Researcher: The target is Rof, a transcriptional antiterminator from Gammaproteobacteria. The site spans several strands and their adjoining loops, and the binder is an antibody Fv, numbered sequentially along each chain.

Target: MTSDYTPISCELYSEYELAIMRGRTLKVRWKDRYGMDRVETLRPTDLRTRRHAEFMIARNQLGQRRVLRLDRIVETQERGEA

Starting Fv: VH: QVQLQESGPGLVKPSETLSLTCTVSGFITRYDEFHWVRQAPGKGLEWLGVINYDGNTVYNTPFTSRLTISVDTSKNQFSLKLSSVTAADTAVYYCARQDDDYLLHWGQGTLVTVSS VL: EIVLTQSPDFQSVTPKEKVTITCRASQSVDDLLHWYQQKPDQSPKLLIKHASTLASGIPSRFSGSGSGTDFTLTINSLEAEDAATYYCQQAESLPDTFGQGTKLEIK

This is the structural model for those sequences.
């Protein structure tokens, strides 16, 4: 019944793909799977599509895995290579 | 070394508020998320809720009206209050520290009995 | 809410035998499925993370497999110390949920 996923632009998706390919780190503000606001420096490693939503898989500065729904990413700022 | 330790009264009267504190070894950082999980005697694990460094919380649906989880980063503690308890709330209460998206460090658990 | 159903609820097993425990999710949880071991009067202990990755310090006789909805925990040569209750847990969506548990006893 309810789908709350809104695809991001193809341009933005391509920017994330490029960041992954180049091994970039990003300062990311997003809402996590609990709906809680998070700000971390992340190295994206993959993009996945499942069940009508798109996700970024990333690692933070402690090596912890993060899974971010792309339409819940509020803003990003490129920080450099990981 | 003890990473997490629950403390609080082991006996609580019906209709009163169950109050527990989890003390975290070391410092609470911006990367930390902490959970409460309980287990009634002879039963399985039941997730209660989660809190992050900034004090944002999410509660399991049956508990949203009775449960409060809070954090005090200056004391390296987070706590649980469950109001209006009944015998059904008798359980071992665990605090747990999340790594990635799994619960890596668990406290030893504390039994809370709700009885007259 | 994602329901995790474990099978069997209880199993009495012989040492050195292979044990297989299953966990079925009501919806896909991708690889966000974790296994915990709880010995009597102890806290749960992380056993396997992300369906198939052994947690630090866990003996290699434990392994996990699966993705999506069907997951398996295997103990390849059961030891007496493996008598415990085993829980799967999903971290894909709220609320976090656990399977009902599988209790293993040693014959």
């Amino acid at each position: 019944m309810t789908s709350d996923y809104t695809p991001i632009s193809c341009e933005l998706y391509s920017e994330y793909e490029l960041a992954i390919m180049r091994g970039r780190t990003l300062k990311v503000r997003w809402k996590d799977r609990y709906g809680m606001d998070r700000v971390e420096t992340l190295r994206p490693t993959d993009l996945r599509t499942r069940r009508h939503a798109e996700f970024m898989i990333a690692r933070n500065q402690l090596g912890q895995r993060r899974v971010l729904r792309l339409d819940r990413i509020v803003e990003t700022q490129e920080r450099g290579e990981a | 070394q003890v990473q997490l330790q629950e403390s609080g009264p082991g006996l609580v009267k019906p209709s009163e508020t169950l109050s527990l504190t989890c003390t975290v070894s070391g410092f609470i950082t911006r990367y930390d998320e902490f959970h409460w999980v309980r287990q009634a005697p002879g039963k399985g694990l039941e997730w209660l809720g989660v809190i992050n460094y900034d004090g944002n919380t999410v509660y399991n649906t049956p508990f949203t009206s009775r449960l409060t989880i809070s954090v005090d980063t200056s004391k390296n503690q987070f706590s649980l209050k469950l109001s209006s308890v009944t015998a059904a709330d008798t359980a071992v209460y665990y605090c747990a520290r999340q790594d990635d998206d799994y619960l890596l460090h668990w406290g030893q658990g504390t039994l809370v009995t709700v009885s007259s | 809410e994602i329901v995790l159903t474990q099978s069997p609820d209880f199993q009495s097993v012989t040492p050195k035998e292979k044990v297989t425990i299953t966990c079925r999710a009501s919806q896909s949880v991708d690889d966000l499925l974790h296994w915990y071991q709880q010995k009597p009067d102890q806290s749960p202990k992380l056993l396997i993370k992300h369906a198939s990755t052994l947690a630090s310090g866990i003996p290699s006789r434990f392994s996990g497999s699966g993705s999506g909805t069907d997951f398996t925990l295997t103990i390849n040569s059961l030891e007496a110390e493996d008598a415990a209750t085993y829980y799967c847990q999903q971290a894909e969506s709220l609320p976090d949920t656990f399977g009902q548990g599988t209790k293993l006893e040693i014959k």

Modeller: The structures and binding effects are all predictions, not measurements, and may be mistaken.

Researcher: Does heavy N56D + light D30L do anything to binding?

Modeller: Yes, it greatly weakens predicted binding. In the parent, the best design so far, heavy N56 in CDR-H2 rests against target M36, while light D30 in CDR-L1 forms a salt bridge with target R48. The variant has no reliable pose. Placing a charge beside methionine or removing one beside arginine could each hurt.

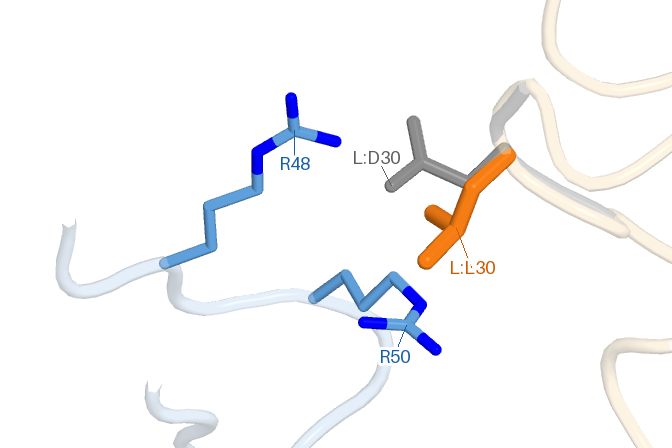
Light D30L overlaid on the parent's pose near target R48 and R50, with the old side chain gray, the new orange and the target blue. Only one of the repeated predictions is pictured each time, with dashes for its possible hydrogen bonds; the description keeps to bonds found in a majority of the models.

Researcher: Tighter or looser after heavy D101N?

Modeller: Looser, as modelled. This CDR-H3 aspartate only grazes target R33 and R65. Its charge may still complement them, but the variant's placement is too uncertain to tell.

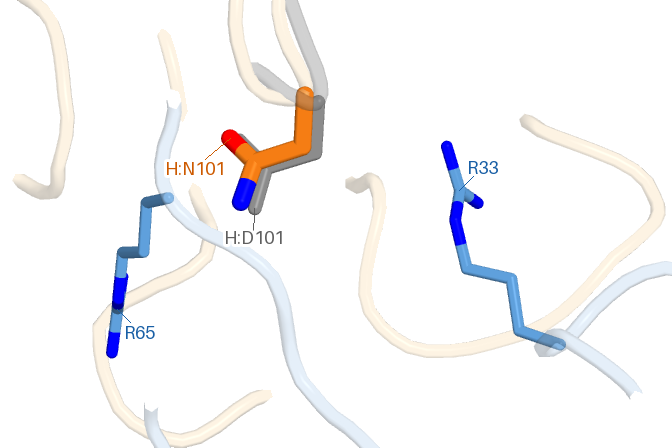
Heavy D101N overlaid on the parent's pose, near target R33 and R65.

Researcher: Is heavy Y31F + light L32N better, worse or a tie?

Modeller: Far worse in the prediction, with no dependable pose. In the parent, heavy Y31 in CDR-H1 lies against target E40 and L62, and light L32 in CDR-L1 brushes target R50 and R65. One loses a hydroxyl and the other turns polar, and their effects can't be separated.

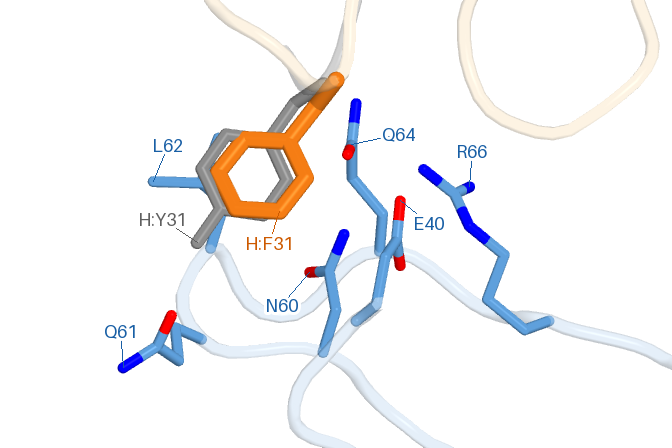
Heavy Y31F among target residues including E40 and L62.

Researcher: Does light L94V change anything?

Modeller: Yes, it greatly strengthens predicted binding, and this variant becomes the parent. Both side chains at this CDR-L3 position sit against target Y34. The shorter valine may fit the ring more comfortably, though the contacts alone don't explain the gain.

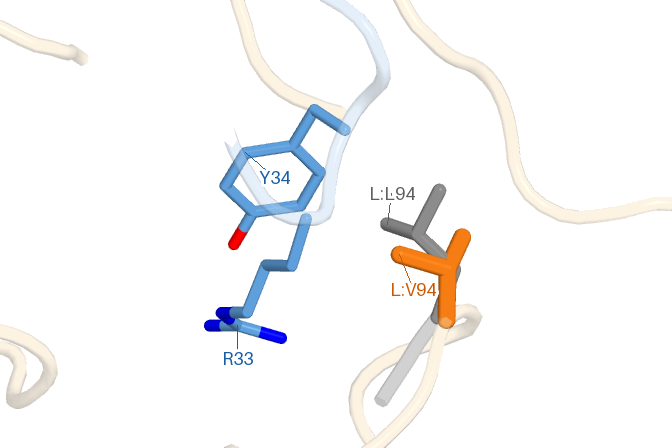
Light L94V beside target R33 and Y34.

Researcher: Tighter or looser with heavy N52Q?

Modeller: Predicted looser. The longer CDR-H2 amide keeps its contact with target M36 and adds a hydrogen bond to the backbone of target D37. However, heavy Y31 leaves target E40 and L62 for V39, and heavy D100 loses target Q64. That rearrangement may cost more than the new contacts return.

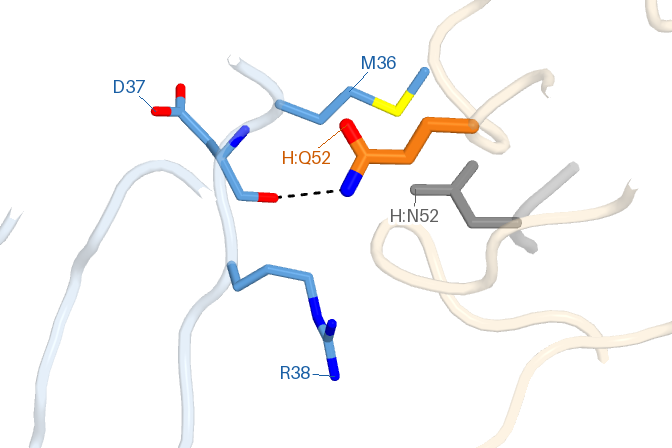
Heavy N52Q beside target M36, D37 and R38.

Researcher: How would you tag heavy H35L: better, worse or tie?

Modeller: Far worse, as computed. The CDR-H1 histidine only skims target Y34, and leucine makes no lasting target contact. New contacts appear elsewhere, but heavy D99 and D100 lose their hydrogen bonds to target Q64 and the R65 backbone, suggesting that histidine helps position CDR-H3.

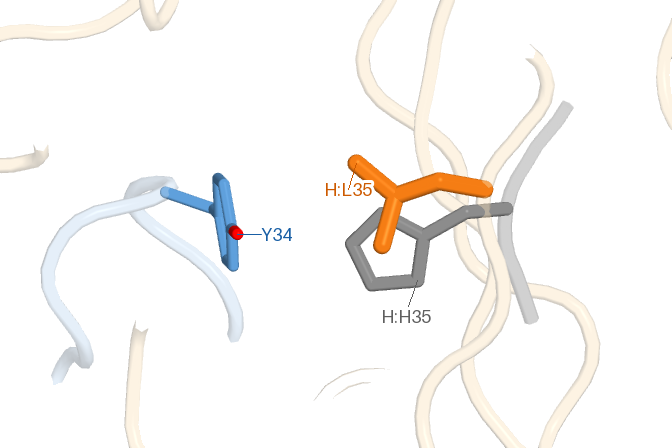
Heavy H35L near target Y34.

Researcher: Does heavy Y31D affect binding?

Modeller: Yes, predicted binding falls sharply, and no clear pose emerges. A short acid replaces the ring lying on target E40 and L62, probably sacrificing packing while repelling the glutamate.

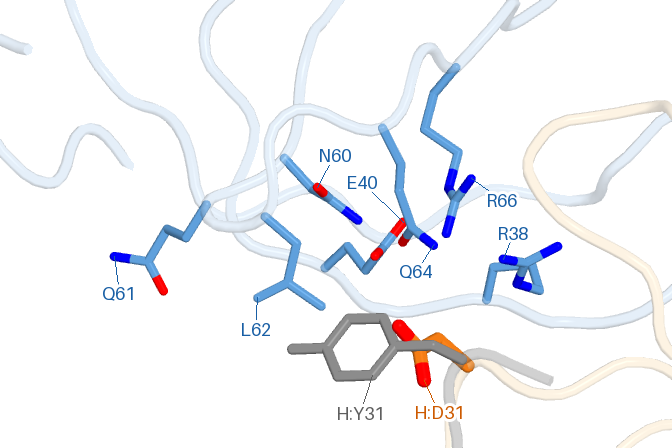
Heavy Y31D among target residues including R38, E40 and L62.

Researcher: Tighter or looser after light D96I?

Modeller: Much looser, as modelled. The CDR-L3 aspartate forms a salt bridge with target R33 and a hydrogen bond with target Y34. Isoleucine still touches that tyrosine but can supply neither polar interaction. The bridge from light D30 to target R48 also disappears.

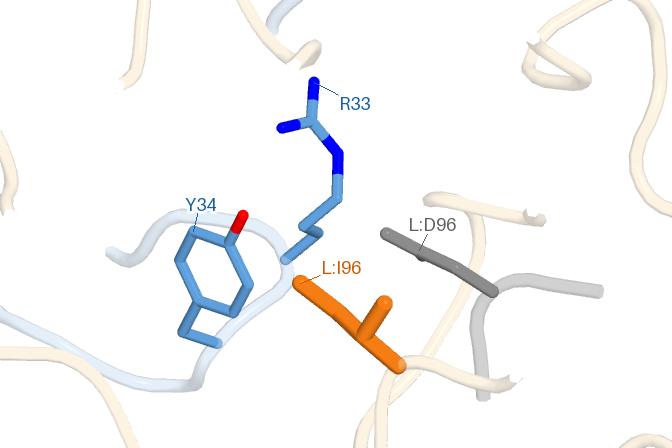
Light D96I beside target R33 and Y34.

Researcher: Better, worse or tie for heavy Y31L?

Modeller: Predicted far worse. Leucine still meets target E40 and L62, so the contacts don't account for it. Tyrosine's flat ring or its hydroxyl may offer something that hydrophobic bulk alone cannot.

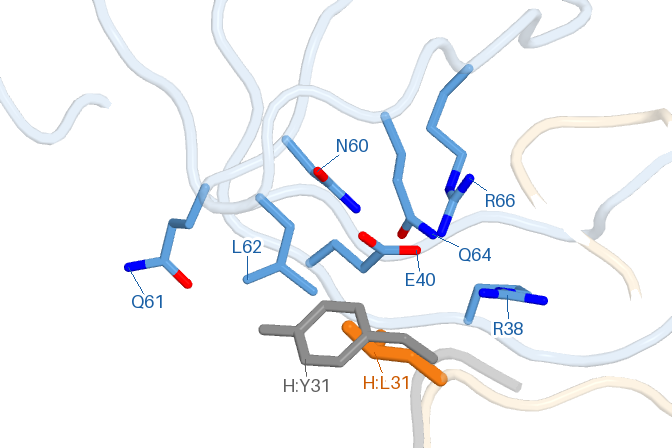
Heavy Y31L among target residues including E40, L62 and R66.

Researcher: Does light D96W make a difference?

Modeller: Yes, expected binding is far weaker, with no trustworthy pose. Like isoleucine, tryptophan removes the charge that pairs with target R33, and it may also crowd target Y34.

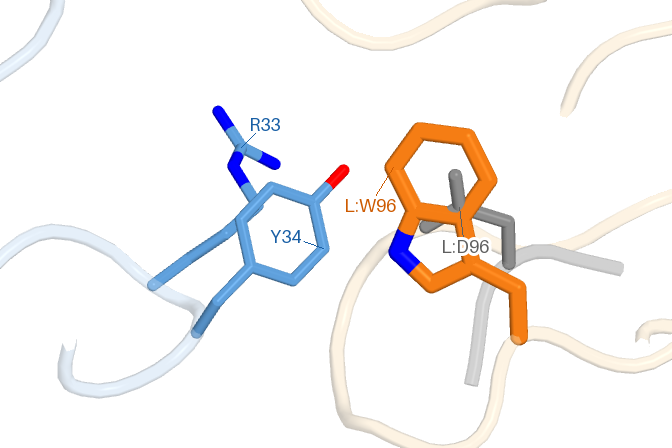
Light D96W beside target R33 and Y34.

Researcher: Tighter or looser with light D30V?

Modeller: Much looser in the prediction. The parent's aspartate bridges to target R48 and R50, which valine cannot do. The variant's pose is unresolved, but lost charge pairing would also fit the earlier variant containing light D30L.

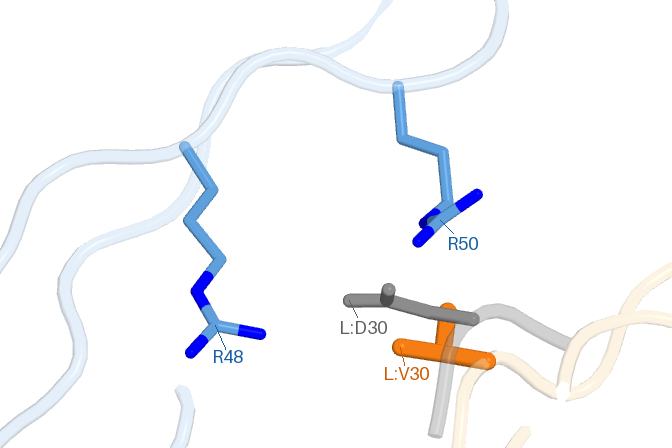
Light D30V beside target R48 and R50.

Researcher: Which tag fits light V94Y: better, worse or tie?

Modeller: Far worse, as computed, and without a convincing pose. Valine nestles against target Y34, where tyrosine probably lacks room. That agrees with valine also outperforming leucine here.

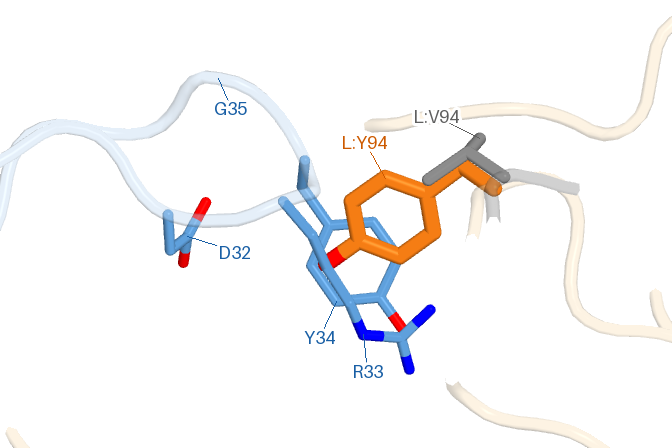
Light V94Y overlaid on the parent's pose, beside target D32 through G35.

Researcher: Does heavy D54N + light S93G do anything?

Modeller: Yes, it strengthens predicted binding, and both mutations enter the parent. Heavy position 54 in CDR-H2 has no stable target contact either way. In CDR-L3, light S93 hardly reaches target R33, whereas glycine hydrogen-bonds to it through the binder's backbone. Light Q27 also gains contact with target R51. Glycine's flexibility may help, but neither mutation can take sole credit.

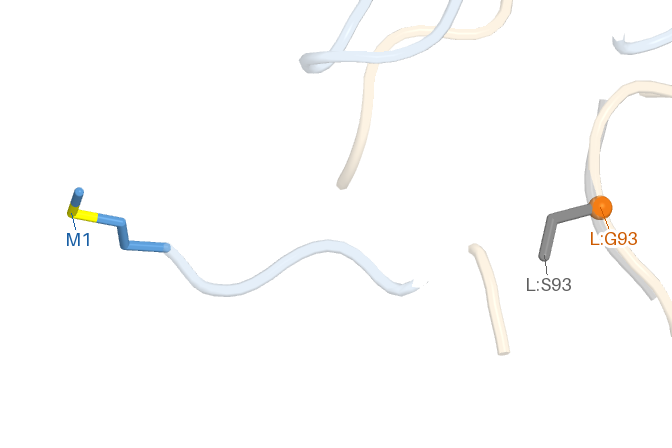
Light S93G, shown with target M1.

Researcher: Tighter or looser for heavy H35L on this parent?

Modeller: Much looser again, as modelled. The faint contact with target Y34 goes, and despite gains elsewhere, light D96 stops packing against that ring. Heavy D100 again loses target Q64, consistent with histidine supporting neighbouring loops.

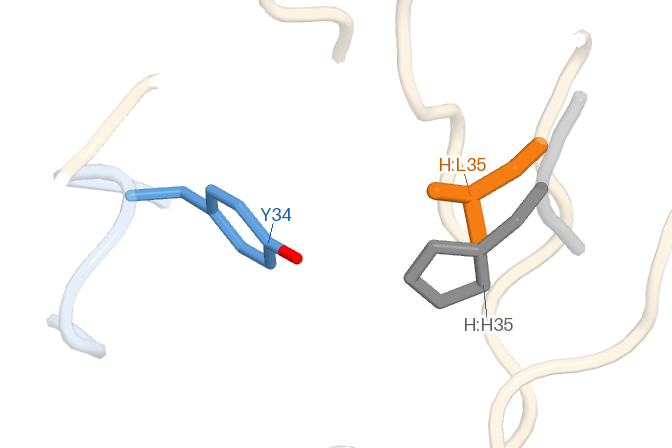
Heavy H35L, shown with target Y34.

Researcher: Better, worse or tie for heavy R30K + light A91S?

Modeller: Predicted worse. Heavy position 30 in CDR-H1 stays at the fringe, near target V39, and light position 91 in CDR-L3 keeps its backbone hydrogen bond to target R33. Light Q27 loses target R51, but which mutation is responsible is unclear.

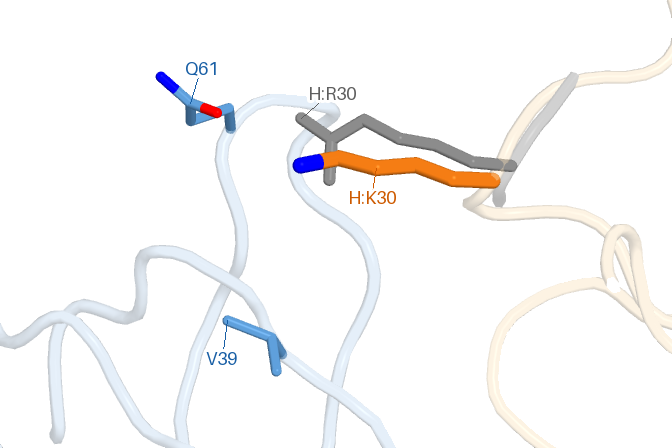
Heavy R30K near target V39 and Q61.

Researcher: Does heavy E33Y alter binding?

Modeller: Yes, it strengthens computed binding and is carried forward. The CDR-H1 glutamate forms a salt bridge with target R38 but sits close to the negative target D32. Tyrosine hydrogen-bonds to both and lies against target Y34 and M36, while the heavy R30 backbone gains a bond to target R38. Less repulsion and broader packing plausibly outweigh the lost bridge.

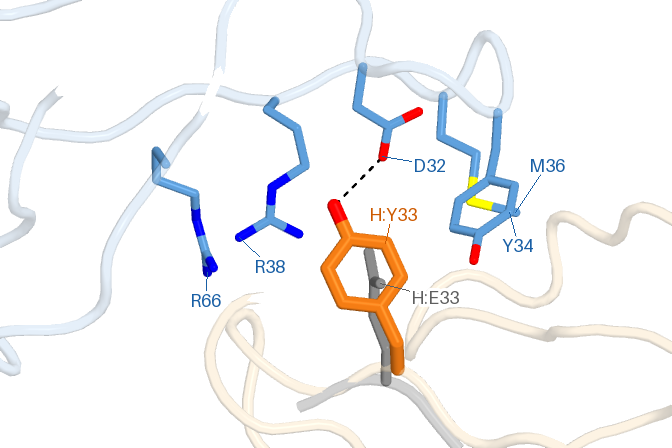
Heavy E33Y among target D32, Y34, M36, R38 and R66.

Researcher: Tighter or looser after light A91W?

Modeller: Looser, by prediction. The backbone bond to target R33 survives, tryptophan adds packing there, and heavy D101 gains a salt bridge with target R65. Those gains don't explain the decline, though accommodating the large ring may strain the loop.

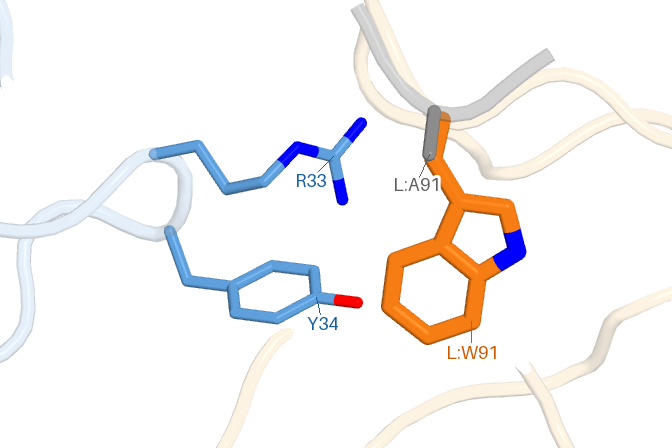
Light A91W beside target R33 and Y34.

Researcher: And heavy D100E: better, worse or tie?

Modeller: Roughly a tie in predicted binding, so the parent stays. Either CDR-H3 acid rests against target Q64 and R65 and hydrogen-bonds to the latter's backbone. The extra length seems tolerated, although heavy R30 loses its backbone bond to target R38.

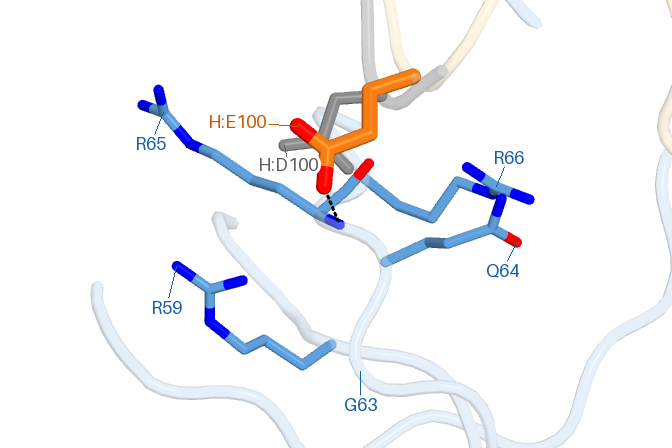
Heavy D100E among target residues including Q64 and R65.

Researcher: Which design ranks highest overall?

Modeller: The one carrying heavy E33Y + heavy D54N + light S93G + light L94V. Its predicted binding is far better than the starting Fv's, and its interface is confidently modelled.

Its sequence: VH: QVQLQESGPGLVKPSETLSLTCTVSGFITRYDYFHWVRQAPGKGLEWLGVINYNGNTVYNTPFTSRLTISVDTSKNQFSLKLSSVTAADTAVYYCARQDDDYLLHWGQGTLVTVSS VL: EIVLTQSPDFQSVTPKEKVTITCRASQSVDDLLHWYQQKPDQSPKLLIKHASTLASGIPSRFSGSGSGTDFTLTINSLEAEDAATYYCQQAEGVPDTFGQGTKLEIK

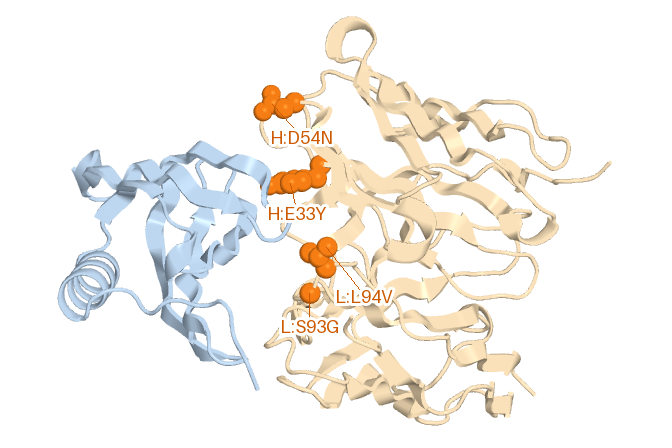
The final complex, with the target pale blue, the binder pale orange and side chains that differ from the start as orange spheres.

Researcher: What does this target want from a binder?

Modeller: The predictions favor light-chain acids facing the target's arginines: light D30 at R48 and R50, and light D96 at R33. Light D31 and E92 form further salt bridges, though no variant tests them.

Around target Y34, they favor compact valine at light 94 and a tyrosine at heavy 33 that both packs and hydrogen-bonds. They also prefer tyrosine at heavy 31, against target E40 and L62, while either acid serves at heavy 100. Light G93 and heavy N54 are supported only as a pair.

They disfavor making light D30 or D96 hydrophobic, putting large rings at light 91 or 94, and lengthening heavy N52. They also favor keeping heavy H35 and D101, however little those residues touch the target.